Q: What is the target?

A: A bacterial protein containing a ChsH2 C-terminal OB-fold domain, paired here with an 80-residue minibinder. All structures and binding outcomes discussed are computed, not measured.

Q: The target sequence is MPEARVQILRCGRCGTLDAGPRLLCPKCHAAAMEPREVDGAGKLLSWTIIRRAPARLRALQPYAVCVVDLDAGVRVTGRLQSIEGSFTPGARVRCVARESDVAIFTAEG

The starting binder is SLKKEFDEIFGEDEFLSLEEAHRKMGKFVQLIEKRGSHKADVAFFMYEIMGSEMKTDPDKAMYTFARLKLLILEIIEEDD

Predicted structure:
Amino acid sequence: MPEARVQILRCGRCGTLDAGPRLLCPKCHAAAMEPREVDGAGKLLSWTIIRRAPARLRALQPYAVCVVDLDAGVRVTGRLQSIEGSFTPGARVRCVARESDVAIFTAEG
Amino acid sequence: SLKKEFDEIFGEDEFLSLEEAHRKMGKFVQLIEKRGSHKADVAFFMYEIMGSEMKTDPDKAMYTFARLKLLILEIIEEDD
């Protein structure tokens, strides 16, 4: 099963994680946000299905964007690899690729 | 509650087009704007950015929608 890590920001002062982009830590306000890669497994919090894409995006149709609560303790956005899976709030998902800074998730079981 | 209002506007979170999703987001953003918070102001700004992006960079608009939804979830949770 392909796996990919997710890139996020971590505050070097207080350890707060954030999906980014961001200059200042949302908790302690230090200008110390540093890139980190974390494991891409988590829980699916939200998704939105769009049935029709503009002509130049037809390859993505139908598509879904998502919000995932990663096990590392940070919420990130991404795209679902396929909408043919059955999804419920809290379903386990895993990042399997990154395309142009977009994390792509699929069901983990 | 704010969660109930979100659910009524967005329904099953399935839309025919990104334009429809943007329109529904506009209704919700206007509703939370009345609460007068920093996050509500940011949400309104992101909603406007998404509208502009739909004209010039639809891929980017799609991901702006996802980021806006993440912020909306945070706003709803804080209302509880």

Where do they meet?

A: A binder loop runs along target residues I49 to R52, while binder helix 4 covers a strand surface including target T48, V65, V67 and T77. Substitutions are always in the binder, and each step is compared with the reference, the best design so far.

Q: D13 pairs backbones with target I49, L18 grazes I50, A66 packs against V65 and T77, and K69 hydrogen-bonds to S46, W47 and T48. Would D13W, L18I, A66G and K69Q change binding?

A: Yes, it is predicted to be far weaker, with no reliable pose. Glycine may loosen the helix, and glutamine may miss lysine's partners.

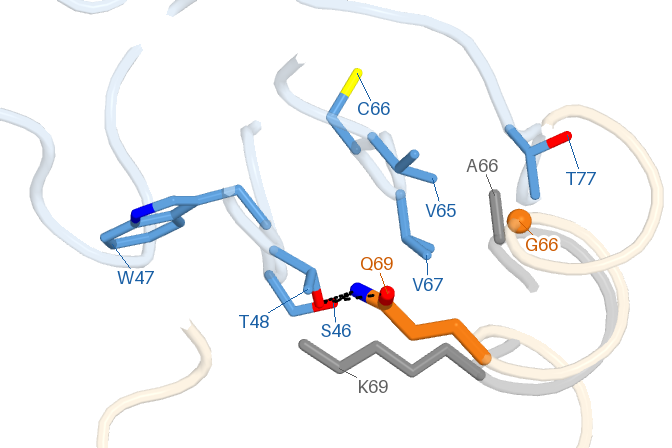
K69Q and A66G near target S46, T48 and V65, with old side chains gray, new ones orange and target residues blue. The close-ups each come from a single predicted structure, whose polar contacts are dashed; the discussion ignores those that don't recur across predictions.

Q: D13 and F15 pair backbones with the target strand, F15 also covers target T48 and I50, and D59 brushes L60. True or false: D13N, F15V and D59E weaken binding.

A: False, predicted binding strengthens, and this becomes the reference. N13 has no steady contact, V15 packs against target I49 and R51, and E59 forms a salt bridge with R52. Valine's preference for extended backbones and glutamate's reach may both help.

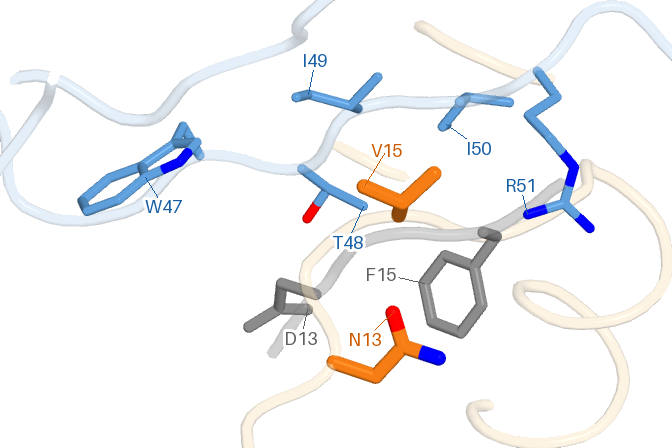
F15V and D13N beside target W47 to R51.

Q: S17 grazes target I50 and R51, F65 covers T48 and I50, A66 meets V65 and T77, and L70 spans V67 and R75 to T77. Do S17V, F65Y, A66S and L70V improve binding?

A: No, predicted binding is much worse. Y65 hydrogen-bonds to target T48, but S66 keeps only T77 and V70 only V67, suggesting too little hydrophobic coverage.

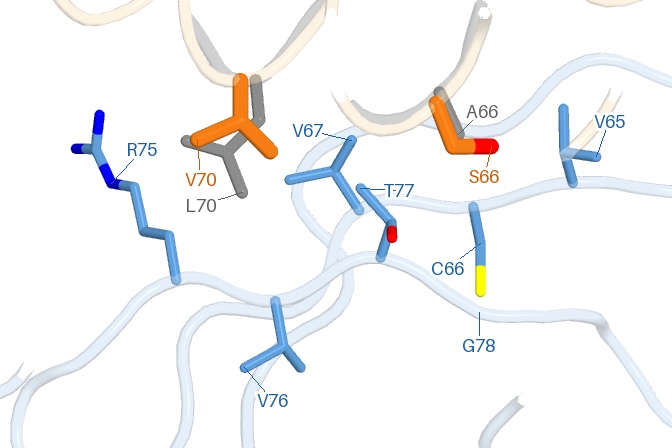
L70V and A66S near target V65, V67 and T77.

Q: T56 has no steady contact, binder Y63 touches target V65 and V102 and hydrogen-bonds to R79, K69 bonds to S46 and T48, and L73 skims V67. What's the verdict on T56D, Y63F, K69R and L73K?

A: Very unfavourable in the prediction, with no dependable pose. Arginine may fit lysine's niche poorly, and K73 could put charge beside target V67.

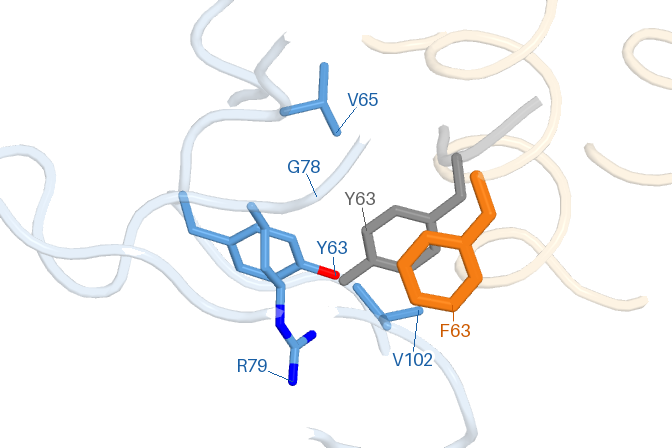
Binder Y63F near target V65, R79 and V102.

Q: E14 grazes target T48 and I49, T56 is uninvolved, K69 bonds to S46 and T48, and E77 pairs with R75. Are E14Q, T56S, K69L and E77Q an improvement or a liability?

A: A large predicted liability, leaving the pose uncertain. Leucine cannot make lysine's hydrogen bonds, nor glutamine a salt bridge, so either loss could matter.

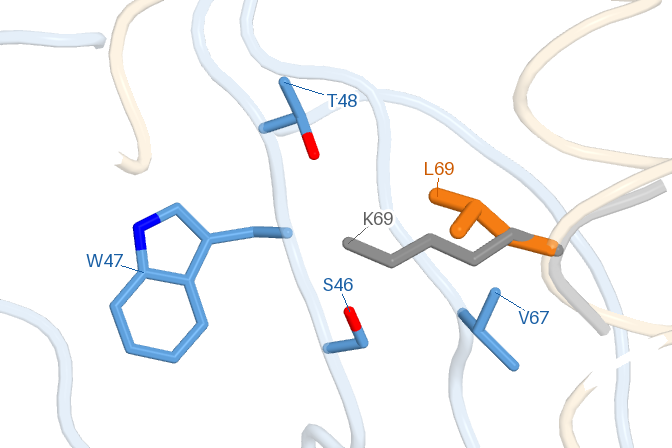
K69L near target S46, W47 and T48.

Q: V15 rests against target I49 and R51, S17 brushes I50 and R51, and E59 pairs with R52. Would V15I, S17N and E59K alter binding?

A: Yes, the model has it weaker. I15 takes over backbone pairing with target I49 from L16, and K59 touches L57 instead of R52. The loop's shift or the reversed charge may be responsible.

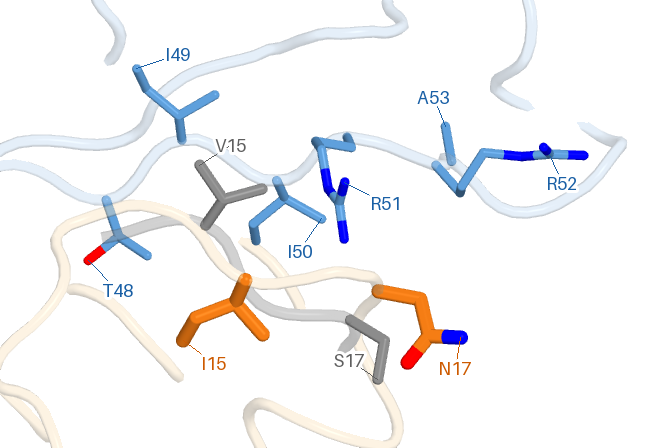
V15I and S17N beside target T48 to R52.

Q: E14 skims target I49, L18 packs against I50, A66 against V65 and T77, and K69 bonds to S46 and T48. True or false: E14A, L18T, A66L and K69R weaken binding.

A: True, and greatly, by the prediction; no convincing pose emerges. Leucine may overfill alanine's space, though K69R is again a suspect.

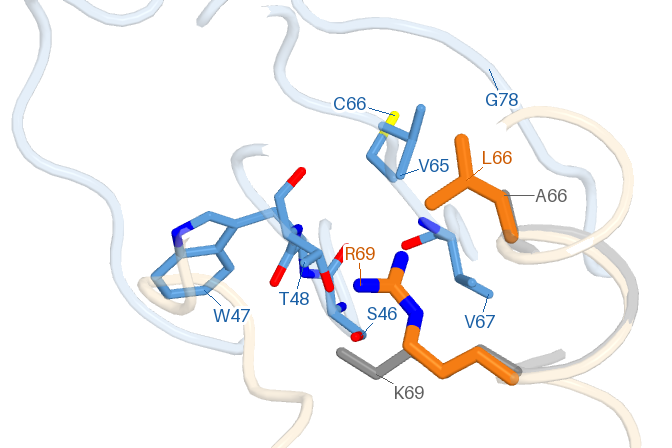
A66L and K69R near target S46, T48 and V65.

Q: L16 pairs backbones with target I49 and R51, while E20, E59 and E77 form salt bridges with R51, R52 and R75 respectively. Do L16V, E20R, E59K and E77V improve binding?

A: No, expected binding falls sharply. The pose changes and none of the four holds a contact. Removing three acids and adding two bases probably suits this arginine-rich site badly.

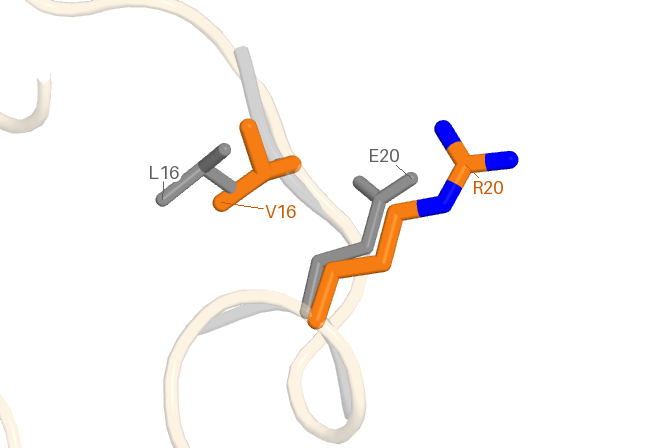
L16V and E20R, with no target residues drawn.

Q: E8 has no steady contact, L16 lies along target T48, I49 and R51, L18 touches I50, and binder Y63 meets V65, R79 and V102. What's the verdict on E8R, L16E, L18I and Y63N?

A: Favourable: predicted binding improves, giving a new reference. E16 forms salt bridges with target R51 and R52, while N13 and E14 engage I49. R8 makes no steady contact, and I18 and N63 only light ones, so the repositioned acidic loop plausibly helps, though nothing isolates it.

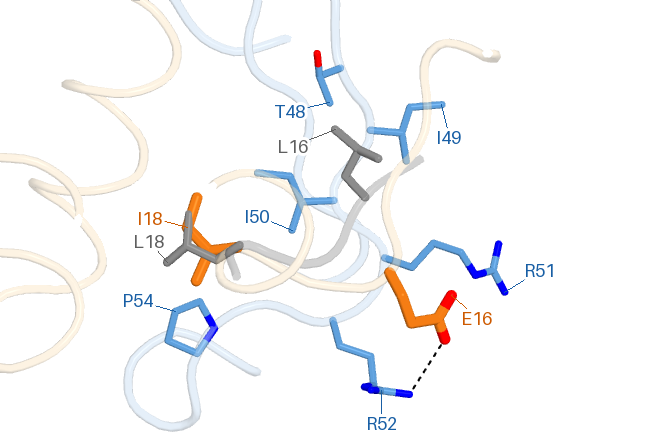
L16E and L18I near target I50, R51 and R52.

Q: E14 pairs with target R51, E16 with R51 and R52, E59 touches L57, and R67 grazes G20, P21 and T77. Do E14Q, E16Y, E59Y and R67F help, or are they a liability?

A: They are a major predicted liability. Q14 moves to target W47, Y16 to T48, and Y59 meets L60. The loop slips and loses its salt bridges, a likely cost.

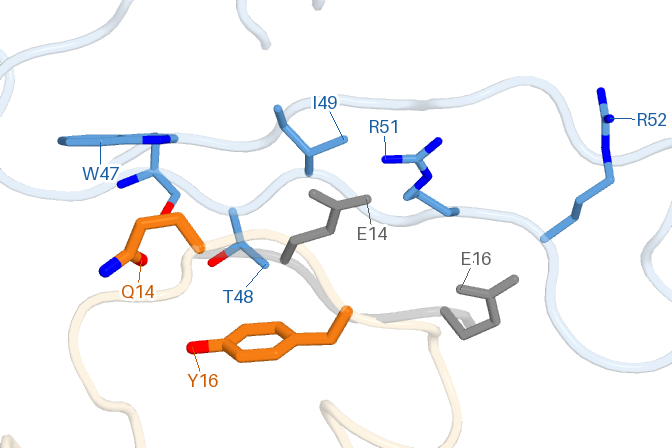
E16Y and E14Q beside target W47, T48, R51 and R52.

Q: E14 contacts target I49 and R51; S17 brushes I50 and R52, R67 brushes P21, and E74 brushes R75. Would E14F, S17L, R67A and E74I make a difference?

A: Yes, modelled binding is far weaker, without a trustworthy pose. Trading polar residues for hydrophobic ones near target arginines may be the trouble.

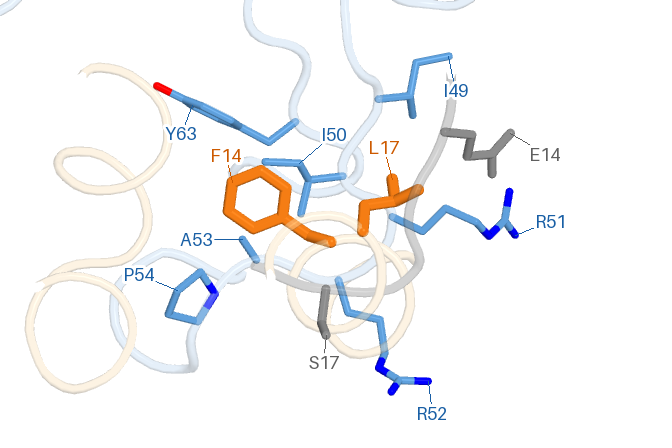
E14F and S17L near target I49 to R52.

Q: N13 touches target W47 and I49, M62 nestles among I50, P54 and Y63, and A66 meets V65 and T77. True or false: N13S, M62R and A66V weaken binding.

A: True, the predicted drop is large and the pose unresolved. Arginine would bring charge into a hydrophobic patch, and valine may crowd the helix's contact face.

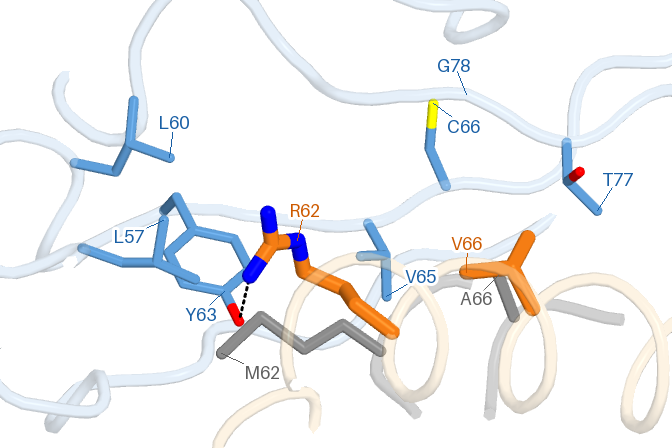
M62R and A66V near target Y63, V65 and T77.

Q: N13 contacts target W47 and I49, I18 skims I50 and R52, and F65 covers T48 and V65. Do N13V, I18Y and F65M improve binding?

A: No, it is predicted to worsen. V13 keeps its contacts, Y18 packs against target I50, and M65 trades T48 for I50. K69 loses its hydrogen bond to target W47, perhaps because the helix sits differently.

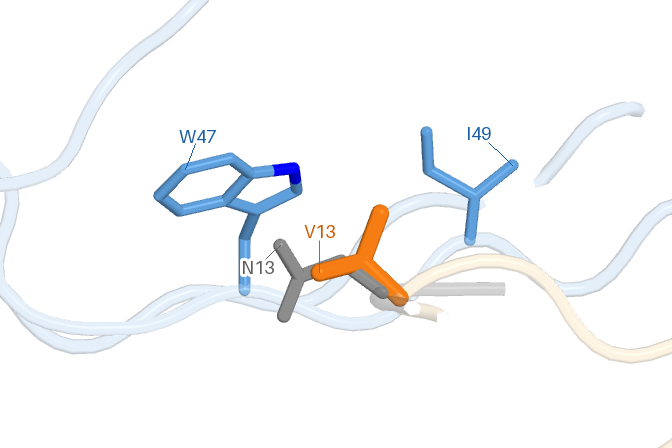
N13V beside target W47 and I49.

Q: E20 and E53 lack steady contacts, and N63 grazes target Y63 and V102. What's the verdict on E20D, E53L and N63L?

A: Unfavourable, with weaker computed binding. L63 gains target V65, T77 and G78, but F65 loses V65 and A66 loses T77. The leucine may displace its neighbours.

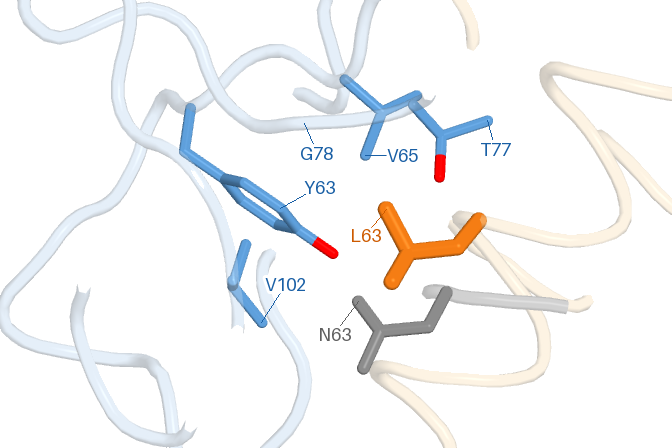
N63L near target V65, T77 and G78.

Q: E14 pairs with target R51, R67 brushes T77, L70 spans V67 and R75 to T77, and E77 pairs with R75. Are E14A, R67K, L70I and E77Q a gain or a liability?

A: A predicted liability. I70 shifts toward target L45 and S46, and K69 loses its bond to S46. E74 picks up target R75, but that apparently cannot offset the shift and two lost salt bridges.

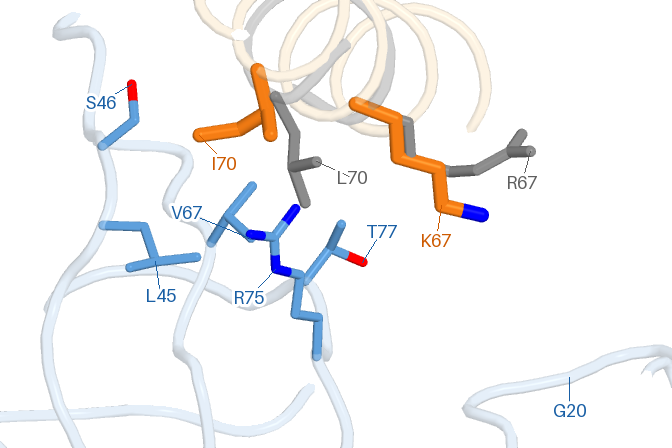
L70I and R67K near target L45, S46, V67 and T77.

Q: P58 rests on target P54, N63 skims V102, L70 covers V67 and R75 to T77, and E77 pairs with R75. Would P58A, N63S, L70I and E77M shift binding?

A: Yes, it is expected to be much weaker, with no settled pose. Isoleucine's branching near the backbone and the missing acid at 77 are both plausible causes.

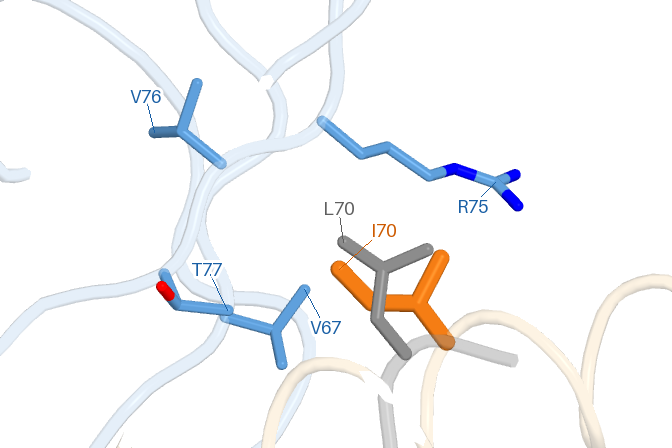
L70I near target V67 and R75 to T77.

Q: E16 forms salt bridges with target R51 and R52, D57 forms one with R56, and P58 touches P54. True or false: E16D, D57N and P58E weaken binding.

A: False; predicted binding barely shifts, and the reference stays. D16 keeps the backbone bond to target R52 and E58 still touches P54. The salt bridges from 16 and 57 disappear, so they seem dispensable here.

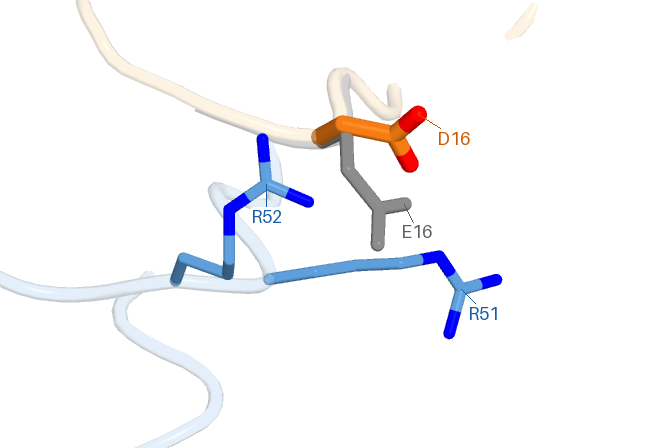
E16D beside target R51 and R52.

Q: V15 packs against target T48 and I50 and pairs backbones with I49 and R51, P58 touches P54, and L73 touches V67. Do V15W, P58Y and L73A improve binding?

A: No, predicted binding is far worse. W15 keeps its contacts and Y58 adds target L57, while A73 loses V67 and L70 loses V76. Those small losses do not fully explain the drop.

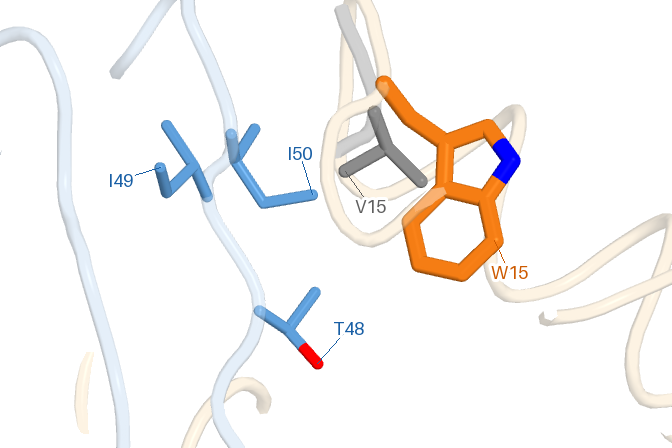
V15W beside target T48, I49 and I50.

Q: Which design comes out best?

A: The one from step nine, carrying E8R, D13N, F15V, L16E, L18I, D59E and Y63N, which is predicted to bind far better than the start.

Its sequence is SLKKEFDRIFGENEVESIEEAHRKMGKFVQLIEKRGSHKADVAFFMYEIMGSEMKTDPEKAMNTFARLKLLILEIIEEDD

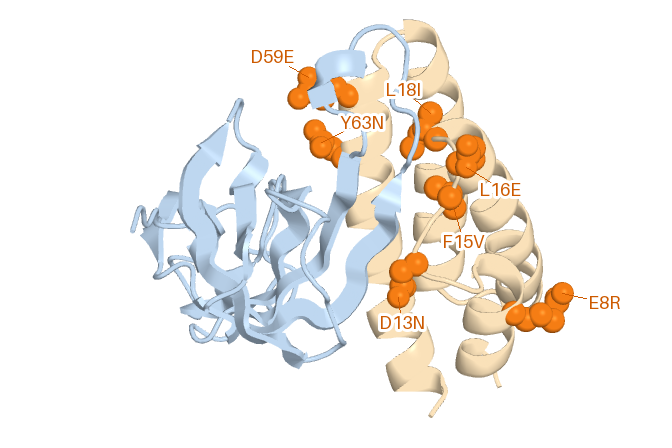
The final complex, with the target pale blue, the binder pale orange and changed side chains as orange spheres.

Q: What does this target want from a binder?

A: The predictions favor a loop at binder positions 13 to 16 that pairs backbones with target I49, R51 and R52, with compact valine at 15 and acids at 14 and 16 near the arginines.

On helix 4, they favor hydrophobic M62, F65, L70 and L73 over the patch around target I50, V65 and V67, with small A66 among them. Binder K69 supplies hydrogen bonds to target S46, W47 and T48, and E77 balances R75.

They argue against replacing A66, K69 or L70, burying charge at 62, or stripping acids wholesale. Since substitutions always come in groups, each single-position preference remains an inference.